User: The target is an ABM domain-containing protein.

Target sequence: MKQGEKKFVEVCIYEVKPDKVEEFEQLVEQVAKHHRNFPGVLDVRYLKRTHRAVDFSAAKSGKPAIKLTRMPKSATYVLYWELNNPITHGKATKSGLEHFFKAFVRCLLSPPKMILGERIQ

Starting minibinder: GDDDEEDEANEKEAAAALKAALAGNLEPLLGLSDKVLQKLMAIASKLVDKGFKFPSKRAEKIFELMLYHYWFGGKFDKKSVKKIQKEAQ

Here is the predicted structure of the unmutated complex.
Amino acid sequence: MKQGEKKFVEVCIYEVKPDKVEEFEQLVEQVAKHHRNFPGVLDVRYLKRTHRAVDFSAAKSGKPAIKLTRMPKSATYVLYWELNNPITHGKATKSGLEHFFKAFVRCLLSPPKMILGERIQ
Amino acid sequence: GDDDEEDEANEKEAAAALKAALAGNLEPLLGLSDKVLQKLMAIASKLVDKGFKFPSKRAEKIFELMLYHYWFGGKFDKKSVKKIQKEAQ
Repeated sequence: MKQGEKKFVEVCIYEVKPDKVEEFEQLVEQVAKHHRNFPGVLDVRYLKRTHRAVDFSAAKSGKPAIKLTRMPKSATYVLYWELNNPITHGKATKSGLEHFFKAFVRCLLSPPKMILGERIQ
Repeated sequence: GDDDEEDEANEKEAAAALKAALAGNLEPLLGLSDKVLQKLMAIASKLVDKGFKFPSKRAEKIFELMLYHYWFGGKFDKKSVKKIQKEAQ
């Protein structure tokens, strides 16, 4: 990678139907494989929300955060992925949607919230 | 409560806009509130999940194009509606 070239990043927050969690996790495994094989994609990571941030006082005391104990209206997941430039992002996004769009619609309660930007660390 | 009545009205408006769109009339999509658009997405998700059979290839194409538009944060305006109608031809 060139010195001084900034990486393009998309962060997506997904709100998944509780009864589609297993299907969604299998879906994003396939999506991540698709993206990692696309030229110019540098990193692809998914996380599942498993703990409450609002009750952060446990972490201040060096203890584990509190796990979610209620059946939520949605299961929250986050995608972080890096690409070498915005043009690659457009091409990779089009390719991914051509393969996976309906599967995402089936699993999600709403369109994902998206942040587009540059990696700064 | 009042929230239940508003949700029912929003769902009815979303269903009506979707029905009109599948018949080729996308005008009811113009100016829909965020709450109505959320209900429209919920209906669309159910249709995809159940394997809904569309009445025509054109109706199916309109359905996919309007979902793509909404997915990327777009409200519907005259430009996007014309583009969807043209691409669904």

Model: All structures and binding outcomes here are computed predictions, not measurements.

User: Claim: the binder's Y68W variant and the starting design bind about equally. True or false?

Model: True, they are predicted to bind about equally. On binder helix 3, Y68 lies against target L97 and F101. Tryptophan keeps L97 but trades F101 for target E98, so the larger ring seems to add no net benefit. The starting design remains the parent, the best design so far.

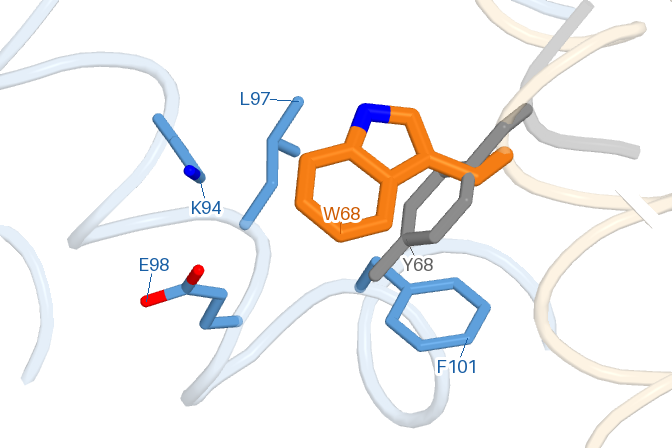
Y68W is shown near target L97, E98 and F101, with the old side chain gray, the new one orange and target residues blue. These views use one predicted model apiece and draw its polar contacts as dashes; some don't hold up in repeat predictions, and the text doesn't count them.

User: Assume E64D and Y68L are introduced together. Is binding predicted to drop?

Model: No, it's predicted to rise. On helix 3, the shorter D64 keeps the salt bridge to target K102 but no longer packs against it, while L68 covers target L97 and F101 as tyrosine does. Leucine may fit that hydrophobic patch better, but this trial cannot separate the substitutions. Both enter the parent.

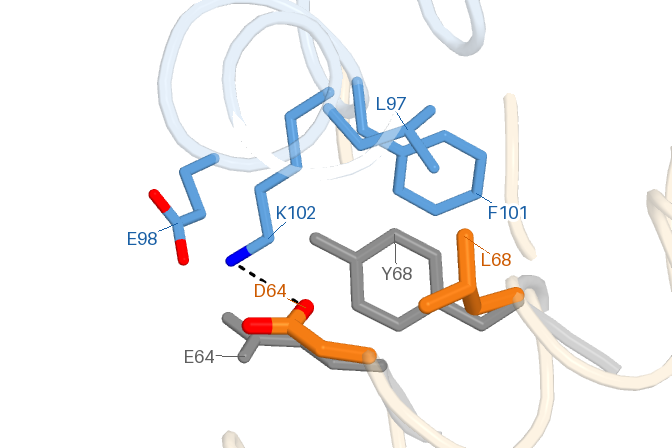
E64D and Y68L appear with target L97, E98, F101 and K102.

User: If the binder carried E60I, would binding get stronger?

Model: No, predicted binding stays about the same. E60, on helix 3, forms a salt bridge with target K102, which isoleucine only grazes. That bridge appears dispensable, perhaps because binder D64 also pairs with the lysine. The parent keeps E60.

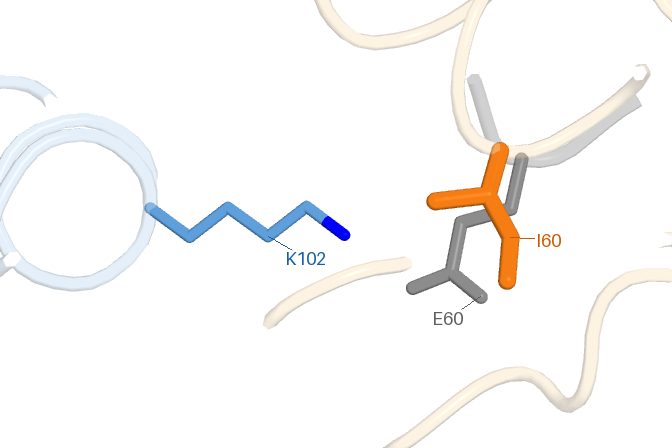
E60I is shown beside target K102.

User: I'm thinking about V48I. Worth it?

Model: Probably, yes. A gain in binding is predicted. On helix 2, V48 rests against target K102 and V105. Isoleucine keeps both and reaches target R106, which also gains a salt bridge with binder D49, although binder M41 loses target V105. The extra carbon plausibly fills the space more snugly. I48 joins the parent.

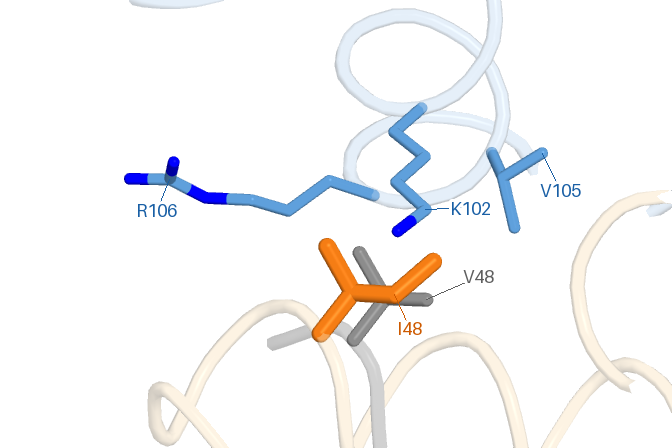
V48I is shown among target K102, V105 and R106.

User: Can you tell me how binding shifts, if at all, with L68F?

Model: It shifts downward in the prediction. Leucine contacts target L97 and F101, whereas phenylalanine retains only L97. Binder M41 also exchanges target S110 for V105. A rigid ring may fit here less well than a branched chain, so L68 stays.

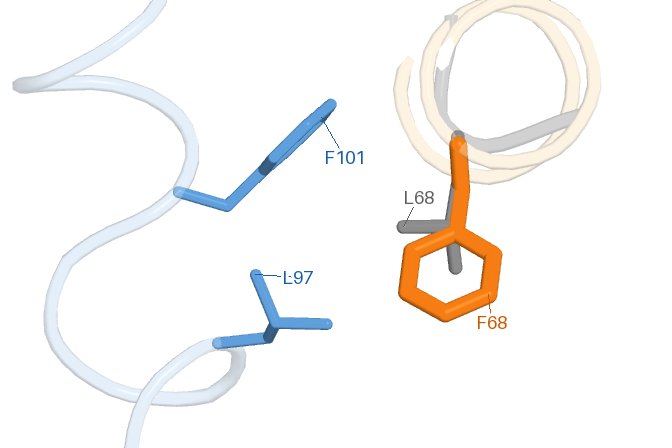
L68F appears beside target L97 and F101.

User: Quick sanity check on I48W: gain, loss, or wash?

Model: A predicted loss. Tryptophan meets the same target residues, K102, V105 and R106. Although some contacts form elsewhere, binder S45 loses its hydrogen bond to the target V105 backbone, and binder M41 loses target S110 and P111. The bulk may disturb how helix 2 sits. The parent keeps I48.

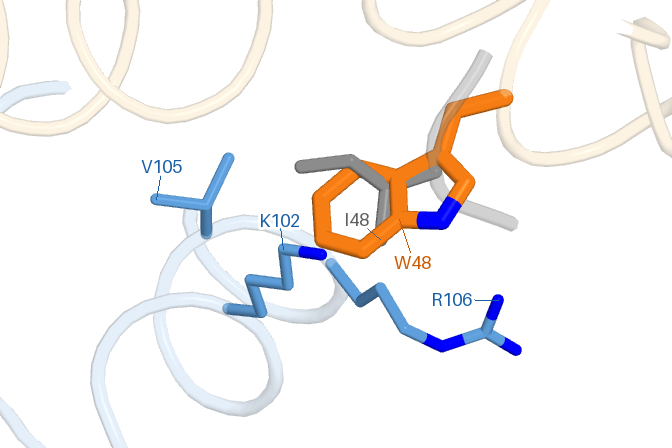
I48W is drawn with target K102, V105 and R106.

User: Claim: a variant with I48P and D64N binds about as well as the parent. True or false?

Model: False; it is predicted to bind far worse. In the parent, I48 packs against the target and D64 pairs with target K102, but the variant cannot be placed reliably, so its contacts are unknown. Proline may disrupt helix 2, and asparagine removes a charge; either or both could be responsible. Neither is kept.

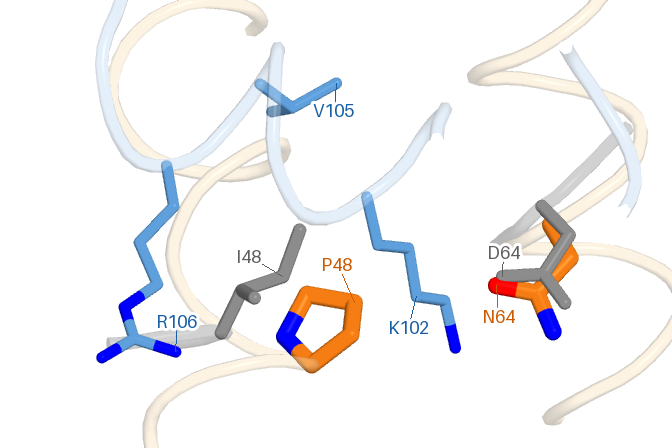
The I48P and D64N variant is laid onto the parent's pose beside target K102, V105 and R106.

User: Assume L68E is introduced. Is binding predicted to drop?

Model: Yes, it's predicted to drop. Glutamate keeps leucine's contact with target F101 but loses target L97, and the salt bridge from binder D49 to target R106 disappears. A charged group probably suits this hydrophobic patch poorly. L68 stays.

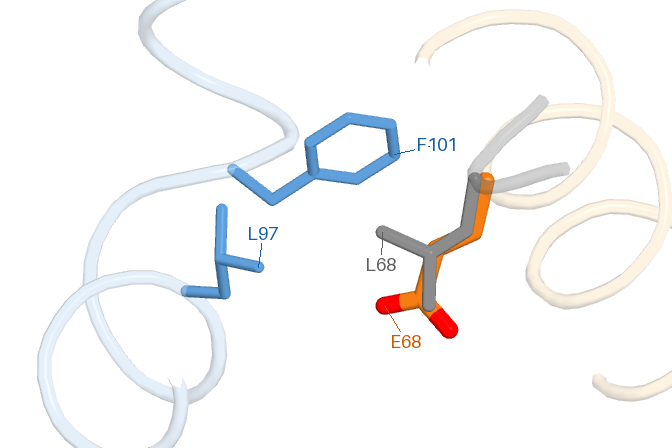
L68E is shown next to target L97 and F101.

User: If the binder carried D49N, would binding get stronger?

Model: No, it is expected to weaken instead. D49, on helix 2, forms salt bridges with target K20 and R106. Asparagine still leans on R106 but makes neither bridge. Since the side chains are similar in size, charge is the likely difference. The parent retains D49.

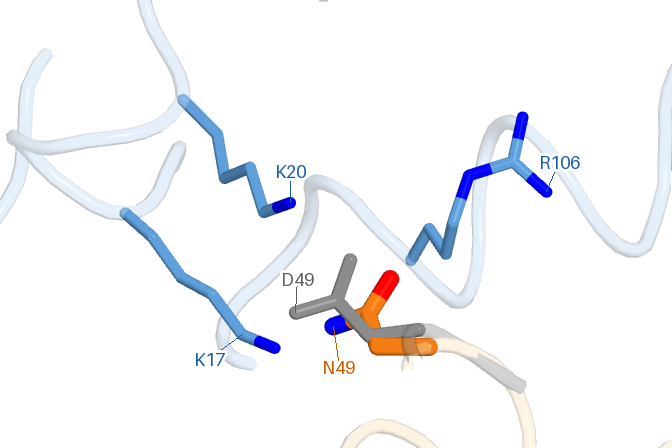
D49N appears with target K17, K20 and R106.

User: I'm thinking about M41F. Worth it?

Model: Probably, yes. A large gain is predicted. On helix 2, M41 touches target L108, S110 and P111. Phenylalanine holds these and adds target V105 and L109, though binder W71 loses P111. The broad ring seems to cover this largely nonpolar stretch, mostly loop, more fully than flexible methionine. F41 enters the parent.

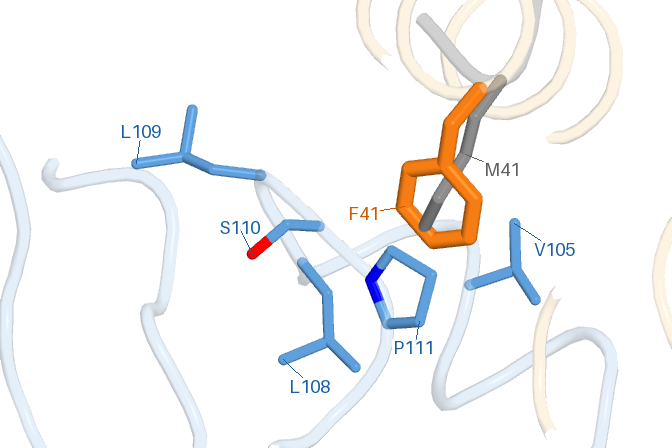
M41F is shown against target V105, L108, L109, S110 and P111.

User: How does binding shift, if at all, with S45T?

Model: It is predicted to shift sharply downward. S45, on helix 2, hydrogen-bonds to target K17 and to the backbone of target V105 and R106. Threonine preserves these bonds and adds packing against K17, so the contacts don't explain the fall. S45 stays.

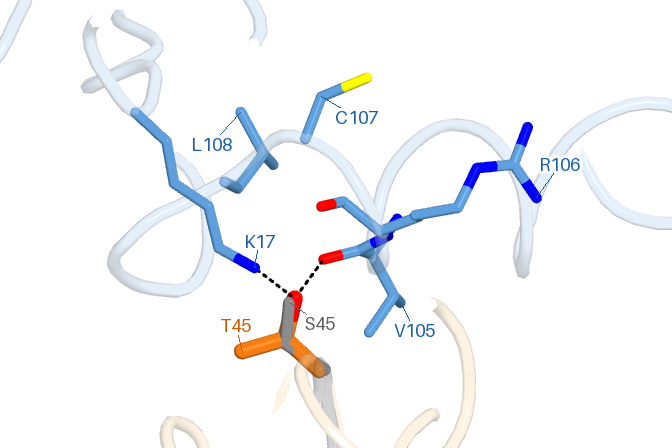
S45T is drawn near target K17, V105 and R106.

User: Quick check on I48F with F72M: gain, loss, or wash?

Model: Loss, by the prediction. In this parent, I48 contacts target K102 and V105, and phenylalanine adds target R106. On helix 3, F72 sits against target L97 and M114, which methionine hardly reaches. Crowding at 48 or thinner packing at 72 could explain it, but the trial isolates neither. The parent is unchanged.

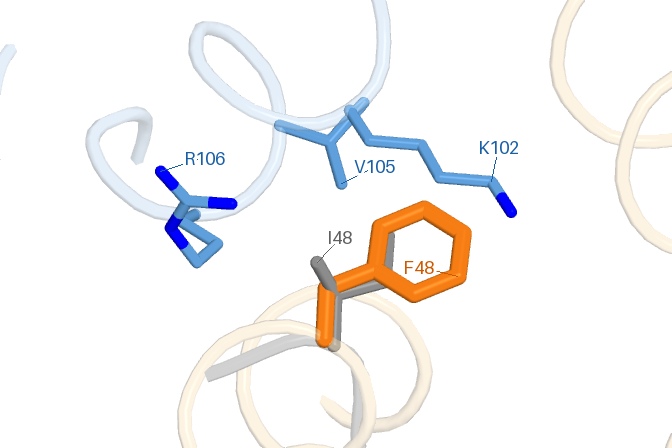
I48F appears among target K102, V105 and R106.

User: Claim: the F41W variant and the parent bind about equally. True or false?

Model: True, modelled binding is about equal. Tryptophan covers the same target residues as phenylalanine and adds a hydrogen bond to the target L108 backbone, while binder W71 trades target V105 for L97. The site apparently accepts either aromatic side chain. F41 stays.

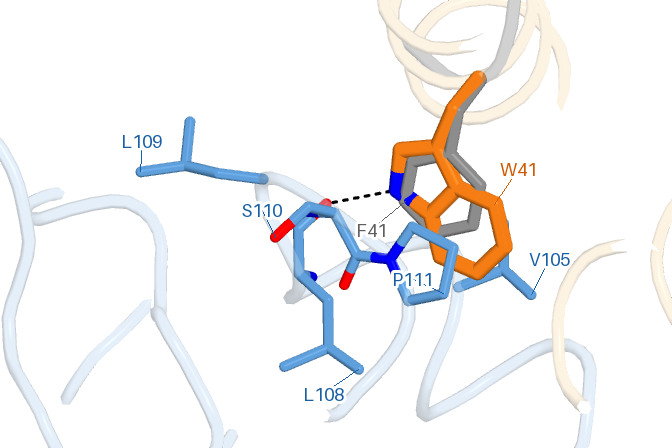
F41W is shown with target V105, L108, L109, S110 and P111.

User: Assume F54R is introduced. Is binding predicted to drop?

Model: No, it's predicted to stay level. F54, in a binder loop, only brushes target K102. Arginine puts a like charge near that lysine, but water may screen the repulsion at this peripheral spot. The parent keeps F54.

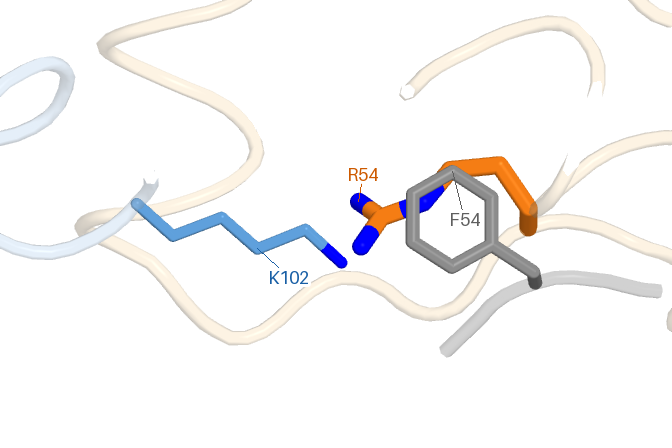
F54R is drawn beside target K102.

User: If the binder carried Q38N, would binding get stronger?

Model: No, it is expected to stay about the same. Q38, on helix 2, has no consistent contact with the target, and asparagine merely skims target L109, S110 and P111, probably too lightly to matter. Q38 stays.

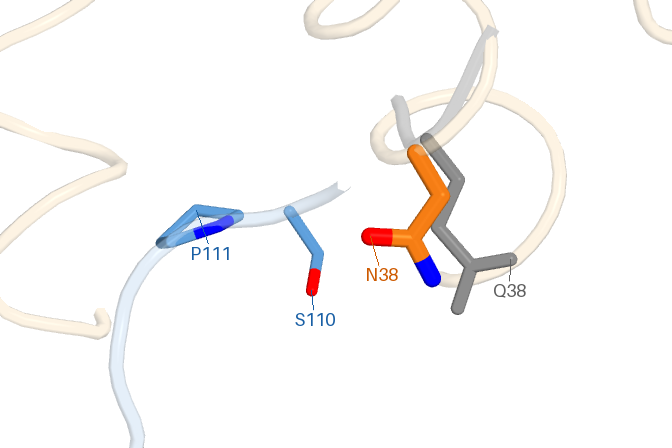
Q38N appears near target S110 and P111.

User: I'm thinking about D49Y. Worth it?

Model: Probably not; binding is predicted to fall. Tyrosine packs against target K20 and R106, but replaces aspartate's salt bridge to K20 with a hydrogen bond. As with D49N, a neutral side chain seems unable to make up for the missing charge. D49 stays.

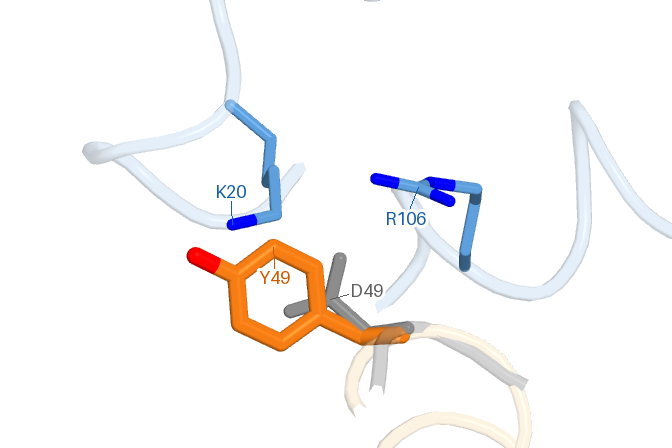
D49Y is shown with target K20 and R106.

User: Which design comes out best overall?

Model: The one carrying M41F, V48I, E64D and Y68L. It is predicted to bind far better than the start, with a confidently modelled interface.

Its sequence: GDDDEEDEANEKEAAAALKAALAGNLEPLLGLSDKVLQKLFAIASKLIDKGFKFPSKRAEKIFDLMLLHYWFGGKFDKKSVKKIQKEAQ

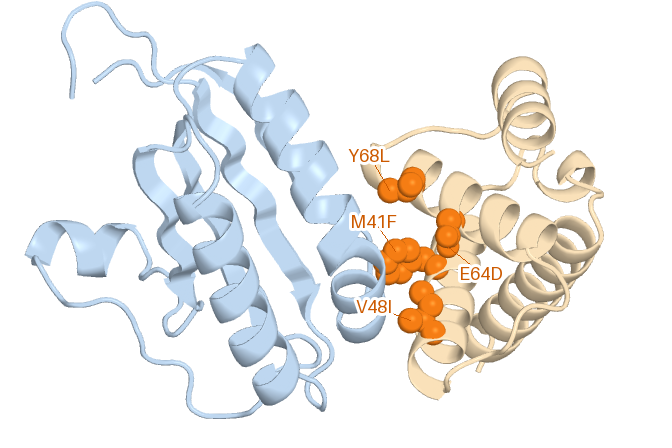
The final complex shows the target in pale blue and the binder in pale orange, with the M41F, V48I, E64D and Y68L side chains as orange spheres.

User: What does this target want from a binder?

Model: The predictions favor hydrophobic packing flanked by acidic residues facing the target's lysines. On binder helix 2, that means an aromatic at 41 over target V105 and L108 through P111, serine at 45 bonding to target K17 and the backbone, isoleucine at 48 against target K102 and V105, and a negative charge at 49 for target K20.

On helix 3, they favor leucine at 68 against target F101, alongside aspartate at 64 pairing with target K102. Binder L67 and W71 also meet target F101, binder Y70 meets target P111, and binder F72 covers target L97 and M114, though no trial tests these positions alone.

The substitutions at binder 38, 54 and 60 make little predicted difference. The predictions argue against threonine at 45, tryptophan at 48, neutral replacements at 49, and phenylalanine or glutamate at 68. Proline and phenylalanine at 48 are also suspect, though each appears only with another substitution.